Target: fluorescence recovery protein from Cyanophyceae.

Target sequence: MVSAVLEWTDQEQQVARRAFDKAHSRAAIGIIRAVQAHASRMDSVEECWKLHDFLSIQRHEIEGRFDFRLPGLLFVFASLVKDGLLQVEELEGLERDKLNKITAMSRM

Starting minibinder sequence: MSEEERERAELRAEIVEEMAAYLGELVRRLARLSSPYRAEVTRDGDSLSLSVEEGADAAPSASSPARRAARYLRTAFRWMQKLLQ

Predicted starting complex, target first:
Amino acid sequence: MVSAVLEWTDQEQQVARRAFDKAHSRAAIGIIRAVQAHASRMDSVEECWKLHDFLSIQRHEIEGRFDFRLPGLLFVFASLVKDGLLQVEELEGLERDKLNKITAMSRM
Amino acid sequence: MSEEERERAELRAEIVEEMAAYLGELVRRLARLSSPYRAEVTRDGDSLSLSVEEGADAAPSASSPARRAARYLRTAFRWMQKLLQ
Repeated sequence: MVSAVLEWTDQEQQVARRAFDKAHSRAAIGIIRAVQAHASRMDSVEECWKLHDFLSIQRHEIEGRFDFRLPGLLFVFASLVKDGLLQVEELEGLERDKLNKITAMSRM
Repeated sequence: MSEEERERAELRAEIVEEMAAYLGELVRRLARLSSPYRAEVTRDGDSLSLSVEEGADAAPSASSPARRAARYLRTAFRWMQKLLQ
């Protein structure tokens, strides 16, 4: 595994943690905005149940995605960049080979 | 095939191989948790497939670590599939 065998220096881990937490906050803000949009259109209890189901899905996705683990981190960062939750420039400080791989994966 | 197309195809194949290896590691970790989950990752060329089944007779708290590991495996697979689109 490339990300599993690549070593992360302490400095790289700090950069990664900061970027990871920023993307996490952006994802959380996105959920909040989606809730607000759902609520503004809601006019039945059935739509309340749909909102509940939506939140359940979002909670599981957030908890699975934002579980900080170094071995899979390049894949997570690539997915965050592809989704627009993170910019590659926010990962400045990572080794060049890591940045190149993240960029390549996000553009596949 | 141009040189650039060949290089992109080789990079894609390398990435898919790394994805499969990481998913395989996650499957093995799930199995070590004495998990009620049965999981398998398979690769066919540049396509990846994942199955994760929960055993009915072990449906208690399936320990919180095992349930969390299975969730992460499913979620990691979904991100990888999205990258491969």

All structures and binding changes described here were computed by a predictive model, and none was measured.

## Variant 1: E18K

E18K reversed the charge of Glu18, on the binder's first helix, which formed a salt bridge with target Lys101. Once the mutation was made, the binder was predicted to grip the target far more loosely than the starting design did. No reliable binding position emerged, probably because an attraction had become a repulsion between lysines. The starting design remained the template.

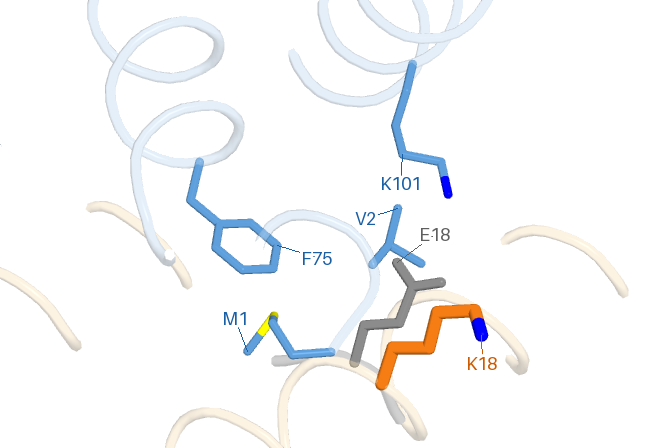
E18K laid onto the template's pose, with the old side chain gray, the new one orange, and target residues including Phe75 and Lys101 blue. Dashes in these pictures mark polar contacts in a single prediction; only those that persist from model to model count as bonds in the text.

## Variant 2: Y22F

Y22F removed the hydroxyl from binder Tyr22, a first-helix residue that rested against target Pro71, Gly72 and Phe75. The predicted result was a loss of binding, and the mutation was dropped. Phe22 held no lasting contact, and the binder shifted, separating its Thr75 from target Gly64 and its Trp79 from target Val76. The hydroxyl may have helped seat the ring, although no hydrogen bond from it to the target had been identified.

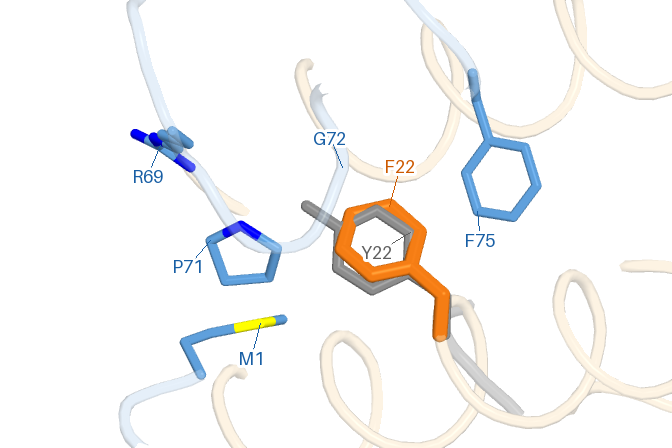
Y22F beside target Arg69, Pro71, Gly72 and Phe75.

## Variant 3: L26F

L26F enlarged binder Leu26, which only grazed target Arg69 from the first helix. With it in place, the binder fell far short of the template in predicted binding, so leucine stayed. The complex could not be modelled with confidence. So light an original contact did little to explain this, though a rigid ring may have crowded the interface or the binder's own fold.

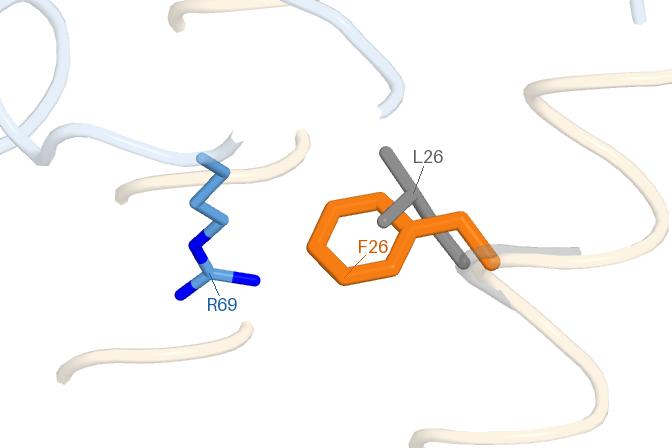
L26F laid onto the template's pose near target Arg69.

## Variant 4: Y22F and L83A

Y22F was paired with L83A, on the binder's second helix. Tyr22 had lain against target Pro71, Gly72 and Phe75, and Leu83 against target Ala78 and Lys82. The computed consequence for complex formation was a large loss, and the pair was discarded. The binder's placement became uncertain. Since Y22F alone had cost less, shortening residue 83 to alanine probably removed support that the already compromised interface needed.

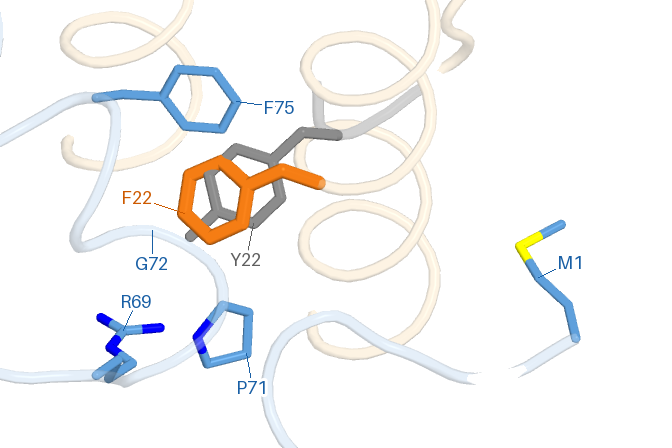
Y22F in the double variant, with target Arg69, Pro71, Gly72 and Phe75.

## Variant 5: R78H and L83V

R78H and L83V both altered the binder's second helix, where Arg78 formed a salt bridge with target Glu61 and Leu83 touched target Ala78 and Lys82. As modelled, the pair was a loss for binding and was not kept.

His78 found no stable partner, while Val83 met target Ala78, Ser79 and Met105 and made a backbone hydrogen bond to target Lys82. Contacts appeared at target Ala104 and Met108, but binder Trp79 left target Val76 and Ser79. The added packing apparently failed to make up for what was lost, though neither mutation could be blamed separately.

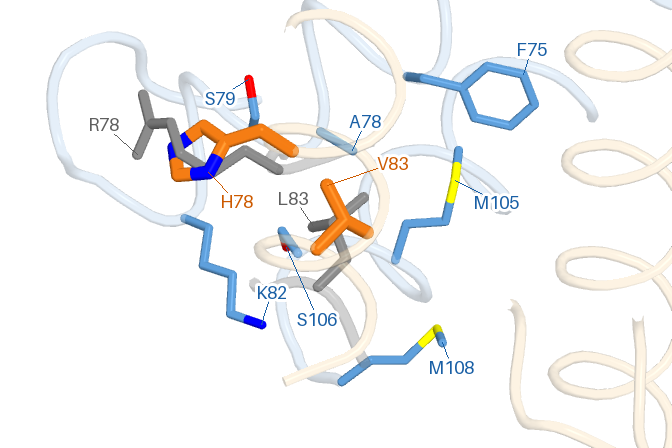
L83V and R78H, with target residues including Ala78, Ser79, Lys82 and Met105.

## Variant 6: W79E

W79E replaced binder Trp79, whose ring reached from the second helix to target Arg65, Val76 and Ser79. Following the mutation, the modelled complex showed impaired binding, and the template stood. Glu79 formed a salt bridge with target Arg65 and a hydrogen bond with target Ser79. However, binder Arg78 lost its bridge to target Glu61, and binder Lys82 came near the similarly charged target Arg65. The new polar contacts, which must compete with water, probably did not repay the lost packing and the disturbance nearby.

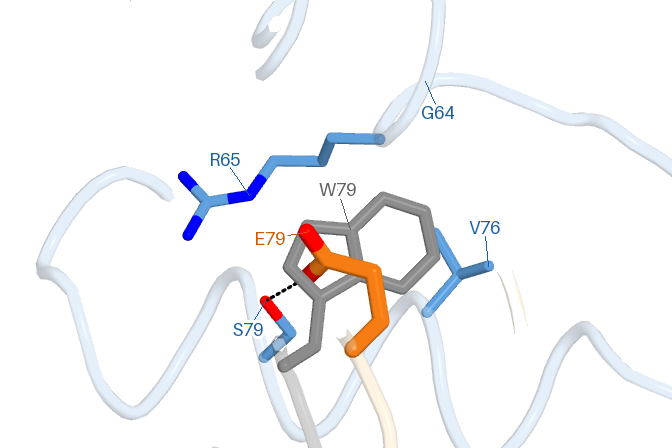
W79E among target Gly64, Arg65, Val76 and Ser79.

## Variant 7: E18L and R78D

E18L and R78D changed a salt-bridging residue on each binder helix: Glu18 had paired with target Lys101, and Arg78 with target Glu61. Once both were made, the binder was expected to hold the target far more loosely than the template did, and neither was retained. No dependable arrangement of the complex was found. Leucine could not pair with lysine, and aspartate may have repelled Glu61, but their shares of the loss could not be separated.

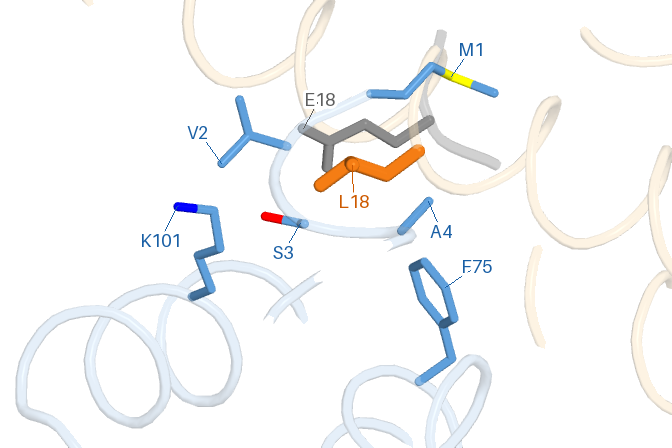
E18L with target Phe75, Lys101 and Met1 through Ala4.

## Variant 8: Y22L

Y22L removed the aromatic ring that binder Tyr22 laid against target Pro71, Gly72 and Phe75. The result was a large predicted loss of binding, so tyrosine stayed. The model could not settle where the binder sat. Leucine had fared worse than phenylalanine, suggesting that hydrophobicity alone was insufficient here and that both the flat ring and its hydroxyl mattered.

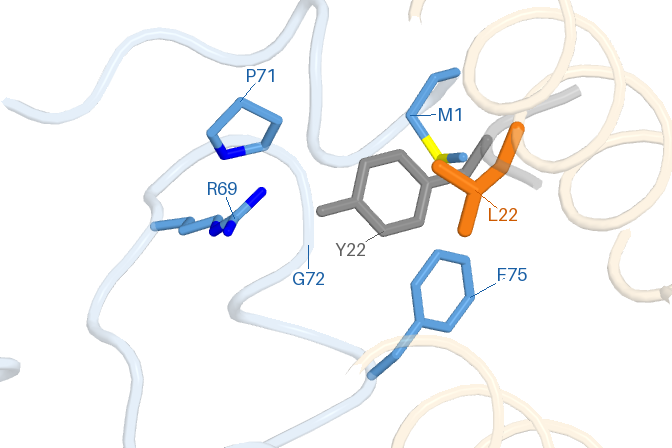
Y22L laid onto the template's pose beside target Pro71, Gly72 and Phe75.

## Variant 9: A76Q

A76Q lengthened binder Ala76, a second-helix residue with no consistent target contact. With glutamine in place, the binder outperformed the template in predicted binding. Gln76 formed a hydrogen bond to the backbone of target Gly64. Glycine leaves its backbone relatively accessible, and glutamine probably supplied the reach and polar tip needed to use it. This variant became the template.

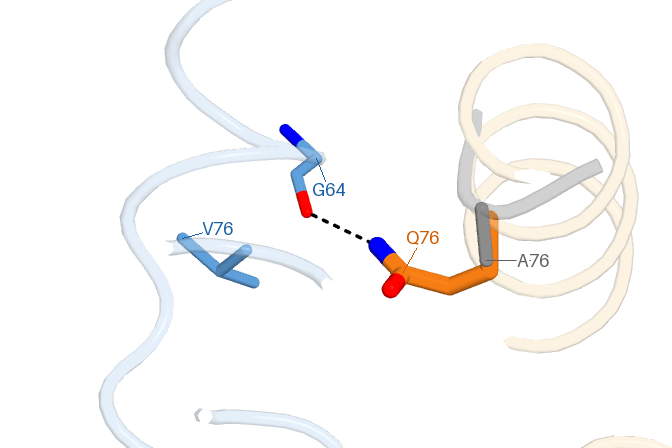
A76Q with target Gly64 and Val76.

## Variant 10: R78A and W79R

R78A and W79R changed neighbours on the binder's second helix. In the new template, Arg78 bridged to target Glu61, and Trp79 leaned on target Arg65 and Ser79. The pair made little difference to computed complex formation and was not adopted.

Ala78 had no persistent contact, and Arg79 lay against target Gly64. Binder Ile15 and Glu18 gained packing with target Lys101, while binder Arg71 left target His60. Neither original side chain appeared indispensable in this setting, perhaps because arginine preserved a long side chain at 79 and a positive charge in the area.

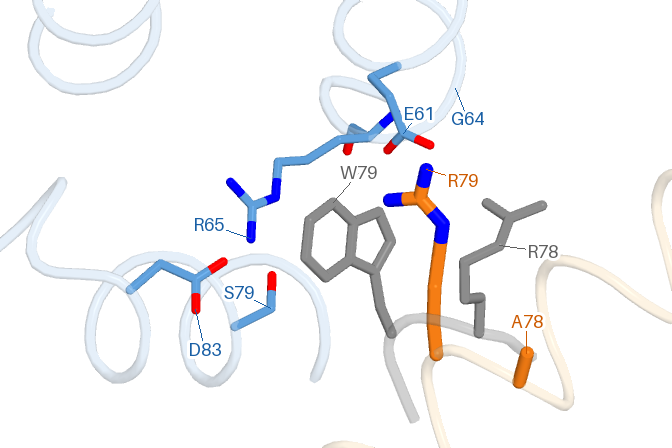
W79R and R78A with target Glu61, Gly64, Arg65, Ser79 and Asp83.

## Variant 11: Q85I

Q85I replaced the binder's last residue, Gln85, which lay beyond the helix and only brushed target Lys82 and Met108. By the prediction, this was essentially neutral for binding, and the template was unchanged. Ile85 made a backbone hydrogen bond to target Lys82. A bond at a chain end, where fraying is common, probably added little.

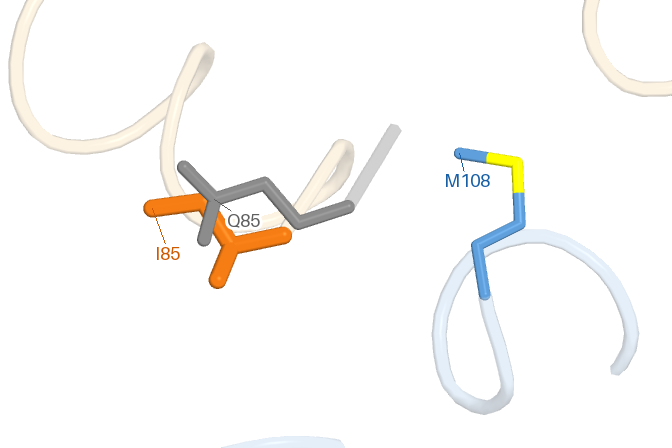
Q85I near target Met108.

## Variant 12: R29E and S64P

R29E reversed the charge of binder Arg29, which sat on the first helix close to the likewise positive target Arg69. S64P replaced binder Ser64, a second-helix residue without a regular target partner. Following these mutations, the complex showed improved predicted binding, and both joined A76Q in the template.

Glu29 formed a salt bridge with target Arg69, binder Arg71 gained one with target Glu63, and Pro64 stayed out of sustained contact. Turning repulsion into attraction was a plausible explanation, but proline may also have stiffened the start of the helix, and neither mutation was tested alone.

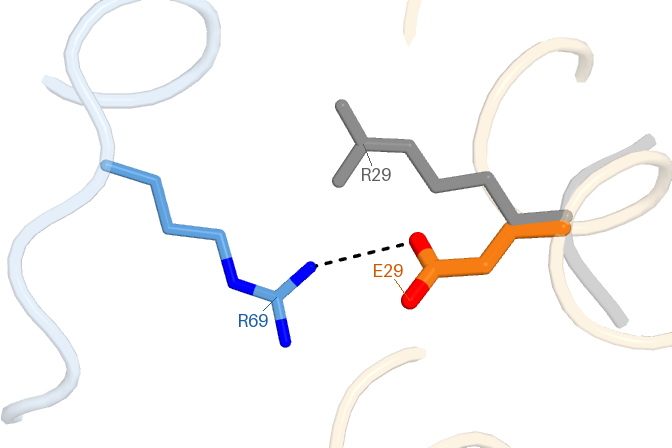
R29E beside target Arg69.

## Variant 13: L83R

L83R put a positive charge in place of binder Leu83, which in this template touched target Ala78. Once it was made, the binder was predicted to grip about as tightly as the template, and leucine was retained. Arg83 lay along target Lys82 and Met108, bringing its charge near that lysine. Packing appeared at target Leu74, Lys101 and Ala104, while losses included the bridge from binder Arg78 to target Glu61. Arginine's long stem may have stood in for leucine, with the other changes roughly cancelling.

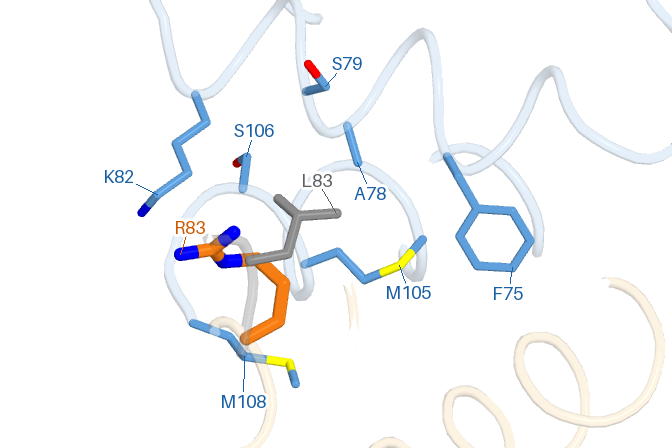
L83R with target residues including Ala78, Lys82 and Met108.

## Variant 14: M19Y

M19Y replaced binder Met19, which pressed against target Phe75 from the first helix. The modelled result was a large loss of binding, and the mutation was rejected. Tyr19 still touched Phe75, and binder Leu83 and Leu84 gained contacts with target Lys82 and Met108, respectively. The contacts did not explain the loss. Possibly a rigid ring with a polar tip fitted less well than flexible methionine.

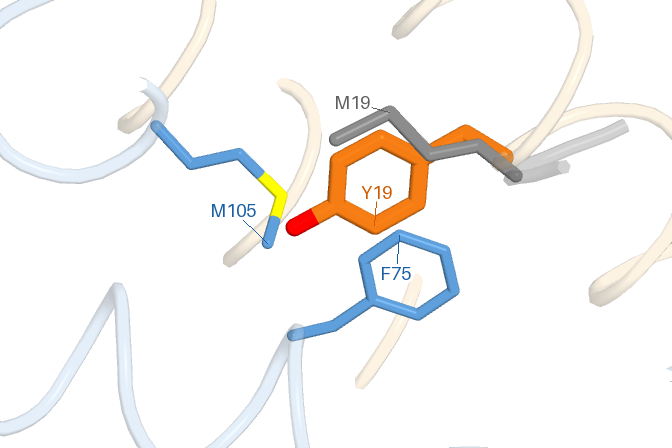
M19Y beside target Phe75 and Met105.

## Variant 15: R71F

R71F replaced binder Arg71, a second-helix residue that both touched and hydrogen-bonded to target His60 and formed a salt bridge with target Glu63. With phenylalanine in place, the binder roughly matched the template in predicted binding, and the mutation was not carried forward. Phe71 rested on target His60, Glu63 and Gly64. Binder Arg68 gained a hydrogen bond to the backbone of target Glu63 and a salt bridge with target Asp67. Ring packing and this neighbour's new contacts probably offset the lost polar interactions.

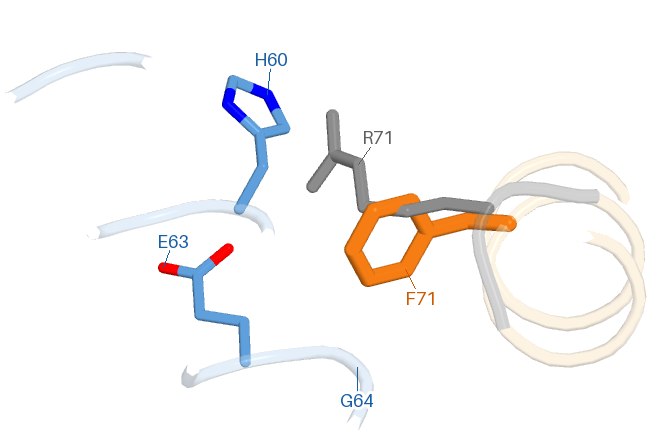
R71F with target His60, Glu63 and Gly64.

## Variant 16: T75V

T75V exchanged a hydroxyl for a methyl group on binder Thr75, which faced target Gly64 and Arg65 from the second helix and touched both. The computed consequence for complex formation was a gain, and the mutation was kept. Val75 preserved those contacts and added target Glu61, while binder Arg71 gained packing with target Gly64. Valine is shaped much like threonine, so it probably fitted the same space without the cost of shielding a hydroxyl from water.

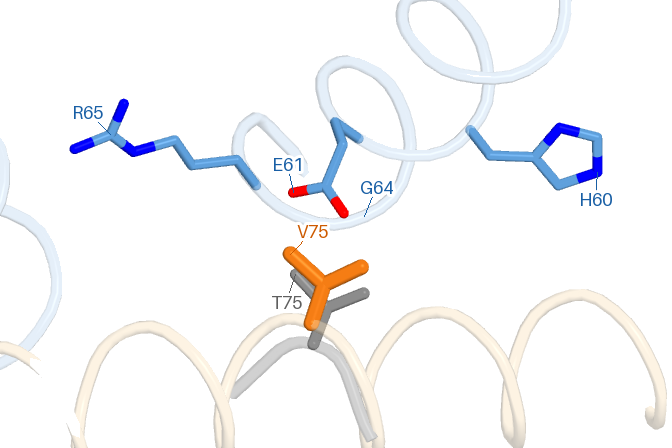
T75V with target His60, Glu61, Gly64 and Arg65.

## The final design and the target's preferences

The best design overall was variant 16, which carried R29E, S64P, T75V and A76Q. Its predicted binding was far better than the starting design's, and its interface was modelled with confidence.

Final sequence: MSEEERERAELRAEIVEEMAAYLGELVRELARLSSPYRAEVTRDGDSLSLSVEEGADAAPSASPPARRAARYLRVQFRWMQKLLQ

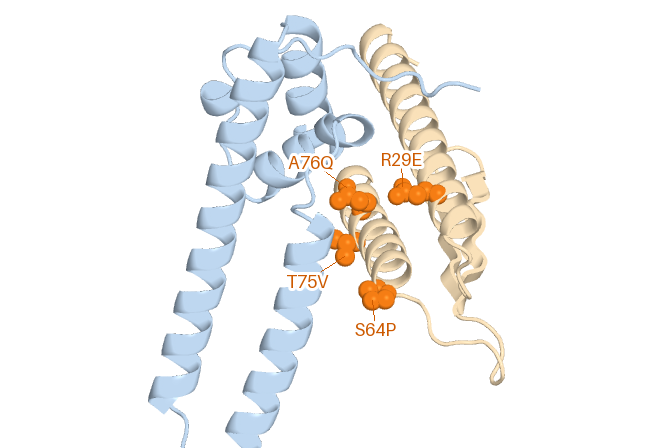
The whole final complex, with the target pale blue, the binder pale orange, and side chains that differ from the start as orange spheres.

On the binder's first helix, the predictions favored an acid at 18 opposite target Lys101, methionine at 19 against target Phe75, and tyrosine at 22 over target Pro71, Gly72 and Phe75. They also favored glutamate at 29 facing target Arg69, though it was assessed only together with binder Pro64.

On the second helix, they favored a small nonpolar valine at 75 and a hydrogen-bonding glutamine at 76, both at target Gly64. Position 71 accepted arginine or phenylalanine, 83 accepted leucine or arginine, and 85 accepted glutamine or isoleucine. Binder Arg78 and Trp79 contacted target Glu61 and Arg65, respectively, but could be replaced together by alanine and arginine. Binder Ile15, Tyr72 and Met80 supplied further packing and were never varied.

The predictions argued against lysine at 18, tyrosine at 19, phenylalanine or leucine at 22, phenylalanine at 26 and glutamate at 79. Less certainly, since the evidence came from paired mutations, they also argued against shortening residue 83. Overall, they favored preserving the fit around target Phe75 and Lys101 while refining charge, hydrogen bonding and packing along target Glu61 to Arg69.